Nanobody edits against a sigma factor 70 region 4 domain protein

The nanobody covered a mostly helical surface of its target, an RNA polymerase sigma factor 70 region 4 type 2 domain-containing protein from Actinomycetes. Leucines, valines and aromatic side chains lay there among several glutamates. All structures and binding outcomes here were computed, not measured.

Target sequence: MDEPLLLAEEHRQVLDALARLTPRQREVLVLRYWSELTEAQIAEALGVSRGTVKSTASRALVTLEKLLEAAR

Starting nanobody, numbered sequentially along the chain: QVKLEESGGGSVQAGGSLRLSCAASGHTFSLYYMGWFRQVPGKEREGVARISVFSGRTWYADSVRDRFTISQDNAKNTVYLQMNSLKLEDTAIYYCTLSNILAVVLGGNKRVWGQGTQVTVSS

Computed backbone of the complex, before any changes:
């Protein structure tokens, strides 16, 4: 079985950081990682360019790293 | 495009030690787990040890706890598995793995696997 209790606090910190993203940033990450869509599929779903999806995802990840670093 | 390169396997007598290394390349995000699975031929792979590269938190299978230590060198994007007090039952192919923490948290779970390195413990 996985080690859920030992990592639960880290997963909660990640979820809390996700909640602090803009709605669009969070939407892009959820579509990419939970729904497992490609950049092209996300672009189609959101009605934006693939470049916009890529830049939005990049900024979201940078913001997540900053939030998680600050919480350590 | 993430690639894992393992090294450090080999043969050793029971009671001895080995250190495995795994270098990761091609990733652009810092929130990931790295770890080791092992497989005895004819059996399923089993988890051995895992580290969150971001937080440093570790996990160990009960069968290796207190004998094996996983650690990291972030400057080299490398994790190590120090295996002490080796036993015959530790003989296996050891695979390095990497998982994106976001994927794990959000319900996806795709691991990247290394090629495997043989560890053989003899009496």
């Amino acid at each position: 079985m996985d080690e859920p209790l030992l990592l639960a606090e880290e997963h909660r910190q990640v979820l809390d950081a996700l909640a602090r993203l803009t709605p669009r940033q969070r939407e892009v990450l959820v579509l990419r990682y939970w729904s497992e869509l490609t950049e092209a599929q996300i672009a189609e779903a959101l009605g934006v360019s693939r470049g916009t999806v890529k830049s939005t995802a990049s900024r979201a990840l940078v913001t997540l790293e900053k939030l998680l670093e600050a919480a350590r | 495009q993430v690639k894992l390169e393992e090294s450090g396997g080999g043969s050793v007598q029971a009671g001895g030690s080995l250190r495995l290394s795994c270098a990761a390349s091609g990733h652009t995000f810092s929130l990931y787990y790295m770890g080791w699975f092992r497989q005895v031929p004819g059996k399923e792979r089993e988890g051995v040890a895992r580290i969150s590269v971001f937080s440093g938190r570790t996990w160990y299978a009960d069968s290796v706890r207190d004998r094996f230590t996983i650690s990291q060198d972030n400057a080299k994007n490398t994790v190590y598995l120090q295996m002490n007090s080796l036993k015959l039952e530790d003989t296996a192919i050891y695979y390095c793995t990497l998982s994106n923490i976001l994927a794990v948290v959000l319900g996806g779970n795709k691991r990247v696997w290394g090629q495997g390195t043989q560890v053989t413990v003899s009496s």

At the start, CDR1 reached the target's Leu7, His11 and the helix around Glu65. CDR2 met Glu3, Glu10, Leu68 and Arg72, while CDR3 lay across the hydrophobic stretch from Val14 to Trp34. Each mutant was made from the best design so far, the incumbent, and compared with it.

Changing leucine 106 to phenylalanine and glycine 108 to asparagine, both in CDR3, was predicted to enhance affinity. The ring kept leucine's contacts with the target's Leu18, Val30 and Trp34 and added its Tyr33. Asn108 hydrogen-bonded to the target's Glu36, which glycine had only grazed. Either fuller packing or the new bond could have helped, and both edits were kept.

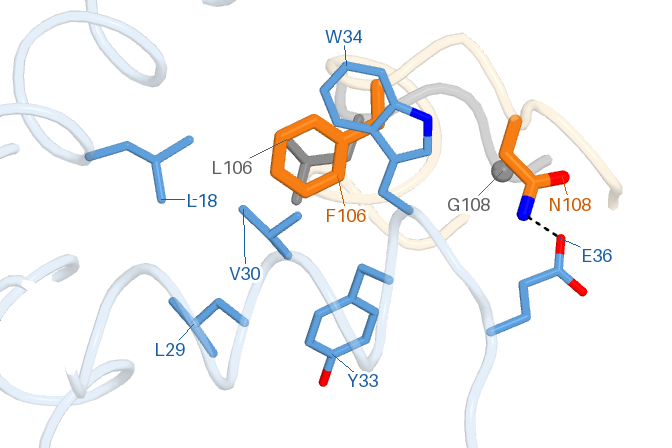
Leucine 106 to phenylalanine and glycine 108 to asparagine near target Tyr33, Trp34 and Glu36, with old side chains gray, new ones orange and target residues blue. In every panel, a dashed line is a polar contact in that particular model; the description keeps to bonds found in a majority of the models.

Serine 55 to glutamine, serine 99 to glutamate and valine 104 to asparagine together made a predicted winner. In CDR2, Ser55 had hydrogen-bonded to the target's Glu10, whereas the longer glutamine rested against it and bonded to Gln13. The two CDR3 positions made little or no contact before or after. Gln55 was thus the most visible candidate for the gain, but all three edits were carried forward.

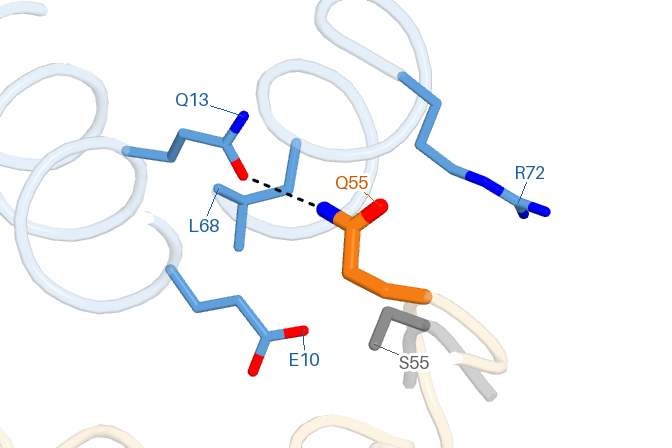
Serine 55 to glutamine, with target Glu10 and Gln13.

With leucine 31 to isoleucine and glutamine 55 to glutamate, modelled binding moved downward. In CDR1, residue 31 shifted from the target's Leu64 toward Leu68. Glu55 lost the bond to Gln13 and brought a negative charge close to the target's Glu10, a plausible source of repulsion. The incumbent stayed.

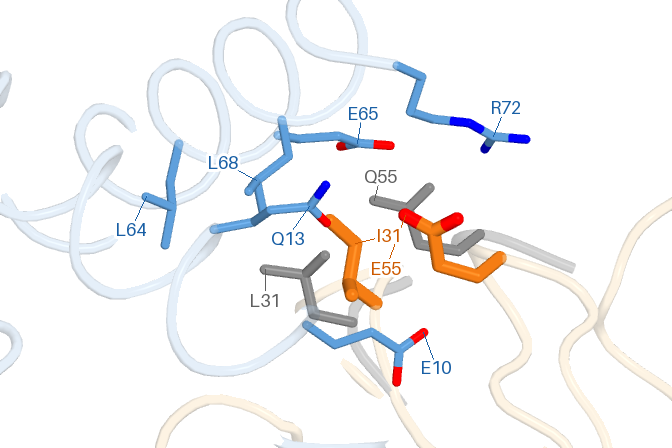
Leucine 31 to isoleucine and glutamine 55 to glutamate, with target Glu10, Gln13, Leu64 and Leu68.

Restoring three starting residues, by glutamate 99 to serine, asparagine 104 to valine and phenylalanine 106 to leucine, registered as a drop in predicted affinity. Contacts at 99 and 104 stayed minimal. Leu106 gained a backbone hydrogen bond to the target's Trp34 but no longer reached its Leu18 or Tyr33, and the binder's Leu31 lost its packing. Either loss may have mattered, and the mutant was dropped.

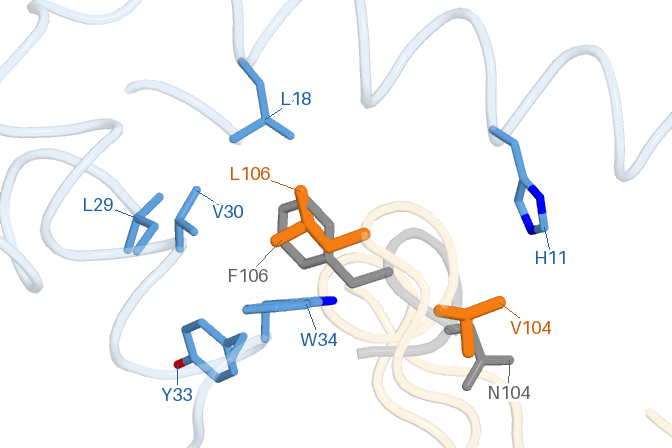
Phenylalanine 106 to leucine and asparagine 104 to valine, with target His11, Leu18, Tyr33 and Trp34.

The mutant with arginine 57 to histidine and phenylalanine 106 to tryptophan showed poorer computed binding. His57 in CDR2 settled against the target's Leu6 and hydrogen-bonded to Glu10, both only brushed by arginine. Trp106 kept phenylalanine's partners and added Leu29. The binder's Tyr33 lost its bond to the target's His11, but the richer contacts otherwise left the decline unexplained. Neither edit was kept.

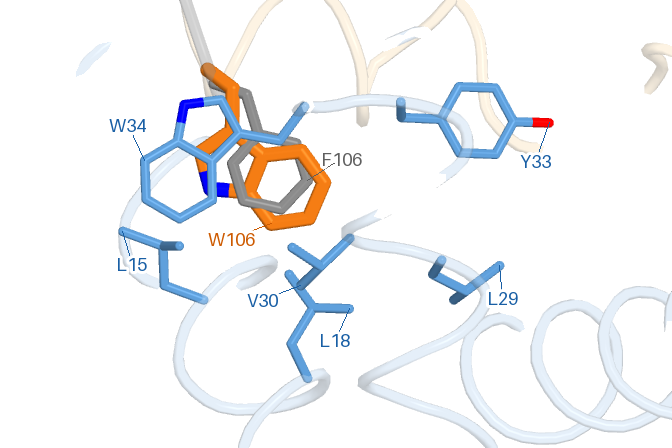
Phenylalanine 106 to tryptophan, with target Leu18, Leu29, Val30, Tyr33 and Trp34.

Swapped into the incumbent, glutamine 55 to glutamate, arginine 57 to leucine and isoleucine 101 to valine left predicted binding about the same. Glu55 again sat near the target's Glu10, but now also formed a salt bridge with Arg72, which may have offset the repulsion. Leu57 lay against the target's Leu6 and Glu10, while CDR3 residue 101 remained marginal. The incumbent was retained.

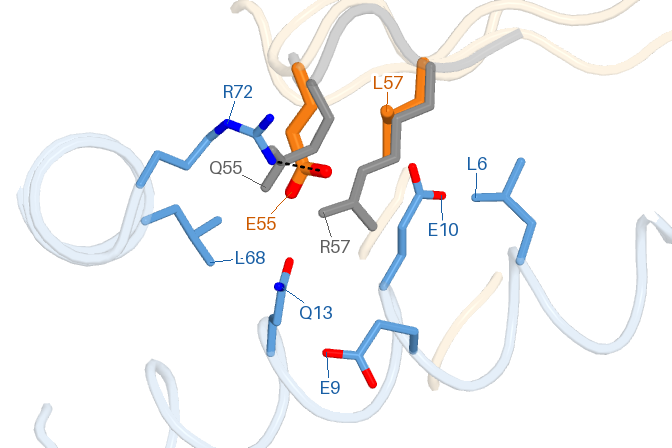
Glutamine 55 to glutamate and arginine 57 to leucine, with target Leu6, Glu10 and Arg72.

Serine 52 to asparagine with phenylalanine 54 to asparagine, both in CDR2, was predicted to raise affinity. Residue 52 gave up its hydrogen bond to the target's Glu10, and residue 54 its packing on Leu68 and backbone bond to Arg72. The benefit may have come through neighbours, since the binder's Arg50 gained a salt bridge to Glu10 and Gln55 bonded to the backbone of Leu68. This mutant became the incumbent.

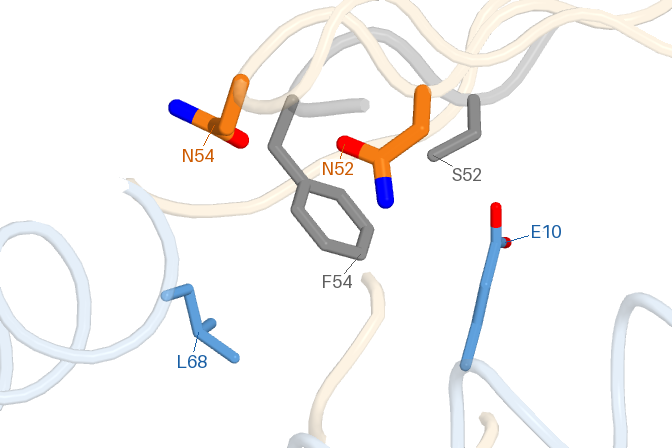
Serine 52 to asparagine and phenylalanine 54 to asparagine, with target Glu10 and Leu68.

Phenylalanine 29 to serine with leucine 102 to isoleucine came out a winner in the predictions. Phe29 in CDR1 no longer had a steady contact, so little was given up there. Ile102 in CDR3 held the target's Tyr33 and Leu64 but released Leu18. Hydrogen bonds appeared from the binder's Ser30 and Asn54 to the target's Glu65, and from Asn104 to His11, suggesting that the loops had settled better. Both edits were kept.

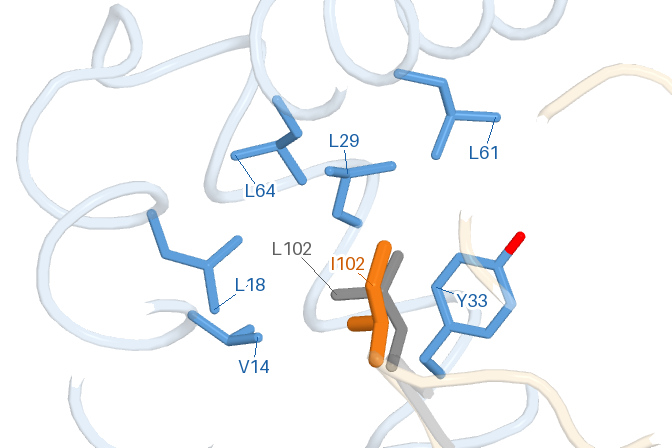
Leucine 102 to isoleucine, with target Leu18, Tyr33 and Leu64.

After arginine 50 to glutamine and tryptophan 59 to glutamate, both in CDR2, the model put binding lower. Arg50 had lain along the target's Glu3 and Leu7 and formed a salt bridge with Glu3, which Trp59 also covered. Both replacements packed on Leu6 instead. Removing a positive charge and adding a negative one probably suited this acidic stretch poorly, and the edits were discarded.

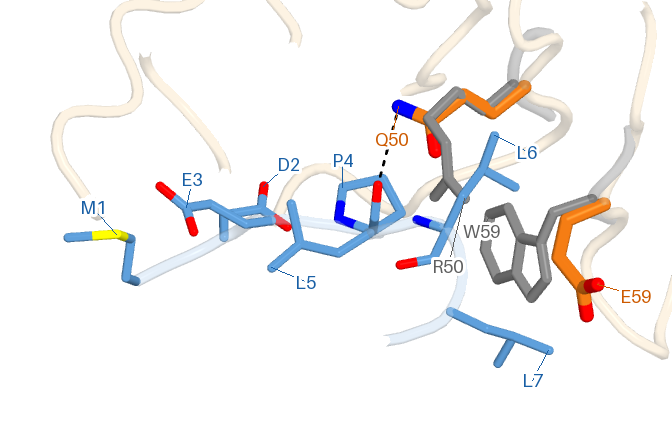
Arginine 50 to glutamine and tryptophan 59 to glutamate, with target Glu3, Leu6 and Leu7.

Arginine 50 to histidine with asparagine 52 to arginine registered a steep fall in predicted affinity. The shorter, largely uncharged His50 hardly reached the target's Glu3. Arg52 formed a salt bridge with Glu10, where asparagine had simply packed, but the binder's Asn54 and Gln55 lost their hydrogen bonds to Glu65, Gln13 and Leu68. The relocated charge was apparently no substitute, and the incumbent stayed.

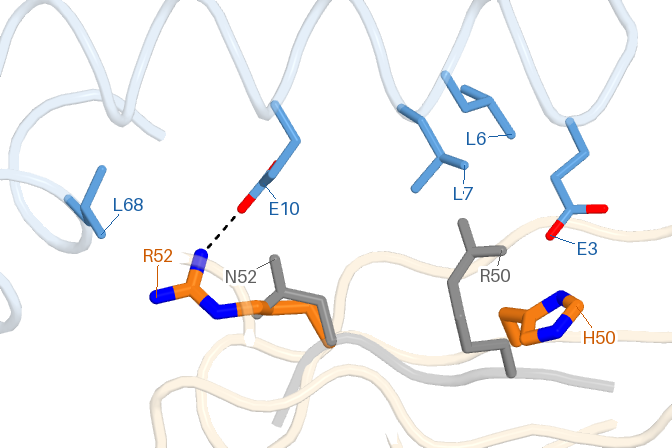
Arginine 50 to histidine and asparagine 52 to arginine, with target Glu3, Leu7 and Glu10.

The mutant carrying leucine 31 to phenylalanine, asparagine 104 to tryptophan and phenylalanine 106 to valine showed far poorer modelled binding. Phe31 spread onto the target's Leu61 and Leu68, while the binder's Ser30 and Asn54 lost their bonds to Glu65. Trp104 traded a hydrogen bond to the target's His11 for packing, and Val106 fell short of Leu18 and Val30. The added bulk may have displaced polar contacts. None of the edits was kept.

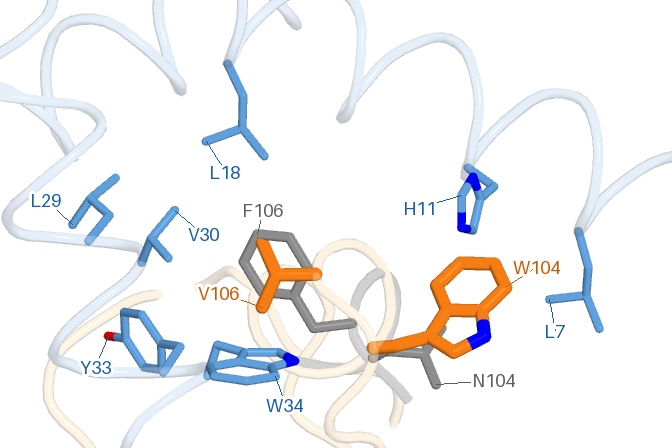
Phenylalanine 106 to valine and asparagine 104 to tryptophan, with target His11, Leu18, Val30 and Trp34.

Placed in the incumbent, serine 30 to arginine and phenylalanine 106 to serine did not appreciably alter predicted binding. Residue 30 in CDR1 still bonded to the target's Glu65 through its backbone, which needs no particular side chain. Ser106 left the target's Leu18 and Val30 but hydrogen-bonded to the backbone of its Tyr33, while the binder's Ile102 and Val105 closed onto Trp34. That rearrangement may have compensated for the missing ring. The incumbent remained.

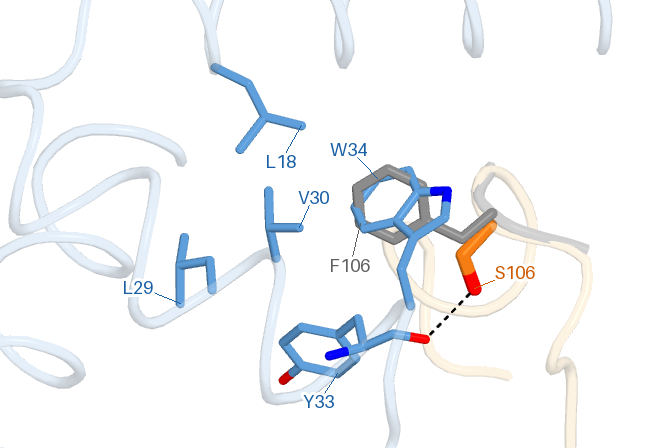
Phenylalanine 106 to serine, with target Leu18, Val30, Tyr33 and Trp34.

Arginine 50 to serine with phenylalanine 106 to tyrosine was predicted to reduce affinity sharply. Tyr106 touched the same target residues as phenylalanine. Ser50 lost the salt bridge to the target's Glu3 and the packing on Leu7, and the binder's Trp59 also left Glu3. The contacts pointed to position 50, although a cost from tyrosine's hydroxyl could not be excluded. The mutant was set aside.

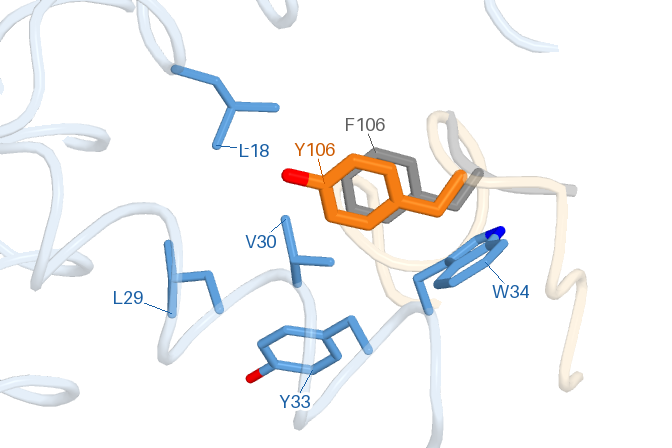
Phenylalanine 106 to tyrosine, with target Leu18, Val30, Tyr33 and Trp34.

Asparagine 52 to serine with glutamine 55 to serine was, by prediction, a heavy loser. Both serines hydrogen-bonded to the target's Glu10, as they had at the start. Gln55, however, had bridged two target helices, bonding to Gln13 and the backbone of Leu68 while also holding Arg72. Serine was probably too short for that span, and neither edit was kept.

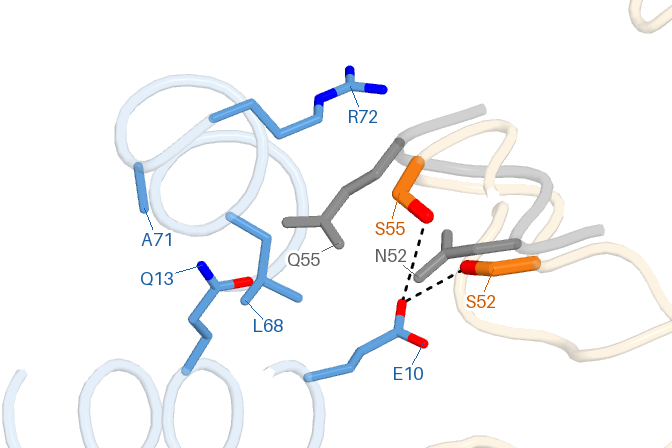
Asparagine 52 to serine and glutamine 55 to serine, with target Glu10, Gln13, Leu68 and Arg72.

Following leucine 31 to valine and valine 105 to isoleucine, computed binding moved down. Val31 exchanged the target's Glu65 for Leu68, while Ile105 in CDR3 met the same His11, Val14 and Leu15 as valine. The binder's Asn54, Asn104 and Asn108 lost their bonds to Glu65, His11 and Glu36, respectively, which new contacts elsewhere apparently did not repay. The incumbent stayed.

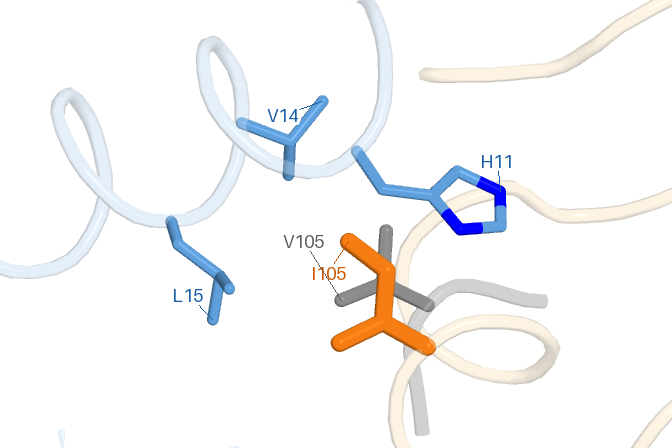
Valine 105 to isoleucine, with target His11, Val14 and Leu15.

Tyrosine 33 to proline with phenylalanine 106 to leucine registered a large drop in predicted affinity. The binder's Tyr33 in CDR1 had packed on the target's Leu7 and hydrogen-bonded to Glu10. Proline made no lasting contact and may also have strained the backbone. Leu106 again missed the target's Leu18 and Tyr33. Both edits were discarded.

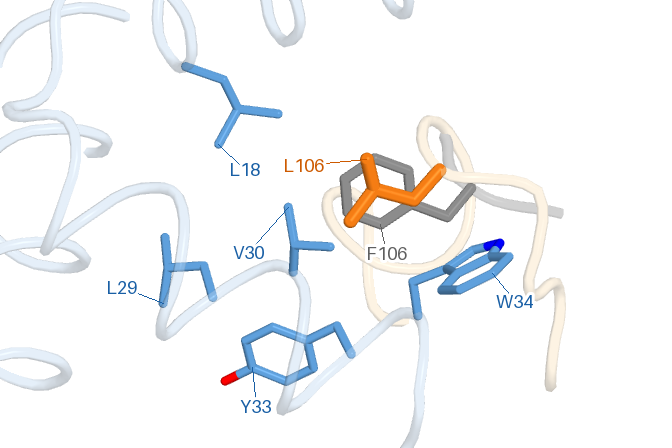
Phenylalanine 106 to leucine, with target Leu18, Val30, Tyr33 and Trp34.

The best design overall carried Ser29, Asn52, Asn54, Gln55, Glu99, Ile102, Asn104, Phe106 and Asn108. It was predicted to bind far better than the start, with a confidently modelled interface.

Final sequence: QVKLEESGGGSVQAGGSLRLSCAASGHTSSLYYMGWFRQVPGKEREGVARINVNQGRTWYADSVRDRFTISQDNAKNTVYLQMNSLKLEDTAIYYCTLENIIANVFGNNKRVWGQGTQVTVSS

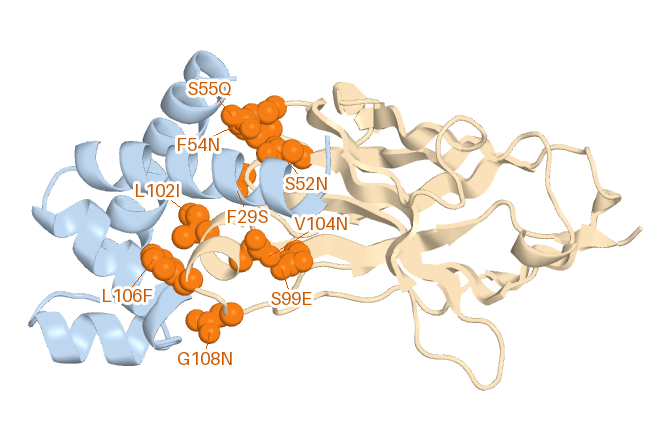
The whole final complex, with the target pale blue, the binder pale orange and side chains that differ from the start as orange spheres.

Since edits always came in groups, preferences at single positions remained inferences. On the target's acidic first helix, the predictions favored a long positive side chain, Arg50, against Glu3 and Leu7, supported by the binder's Trp59 and Tyr33. They favored a long neutral amide, Gln55, between the target's Gln13 and Leu68, and asparagines at 52, 54, 104 and 108 facing Glu10, Glu65, His11 and Glu36. Binder Lys110 also paired with Glu36. The target's hydrophobic patches suited moderate aliphatic side chains, Leu31, Ile102 and Val105, with Phe106 against Leu18, Val30 and Trp34, although serine at 106 held level in one mutant.

The predictions argued against replacing the binder's Arg50, Leu31 or Tyr33, shortening residue 55, or adding negative charge near the target's Glu3 and Glu10 without a compensating partner. Bigger rings at 31, 104 and 106 widened contact, but appeared only in mutants with weaker predicted binding.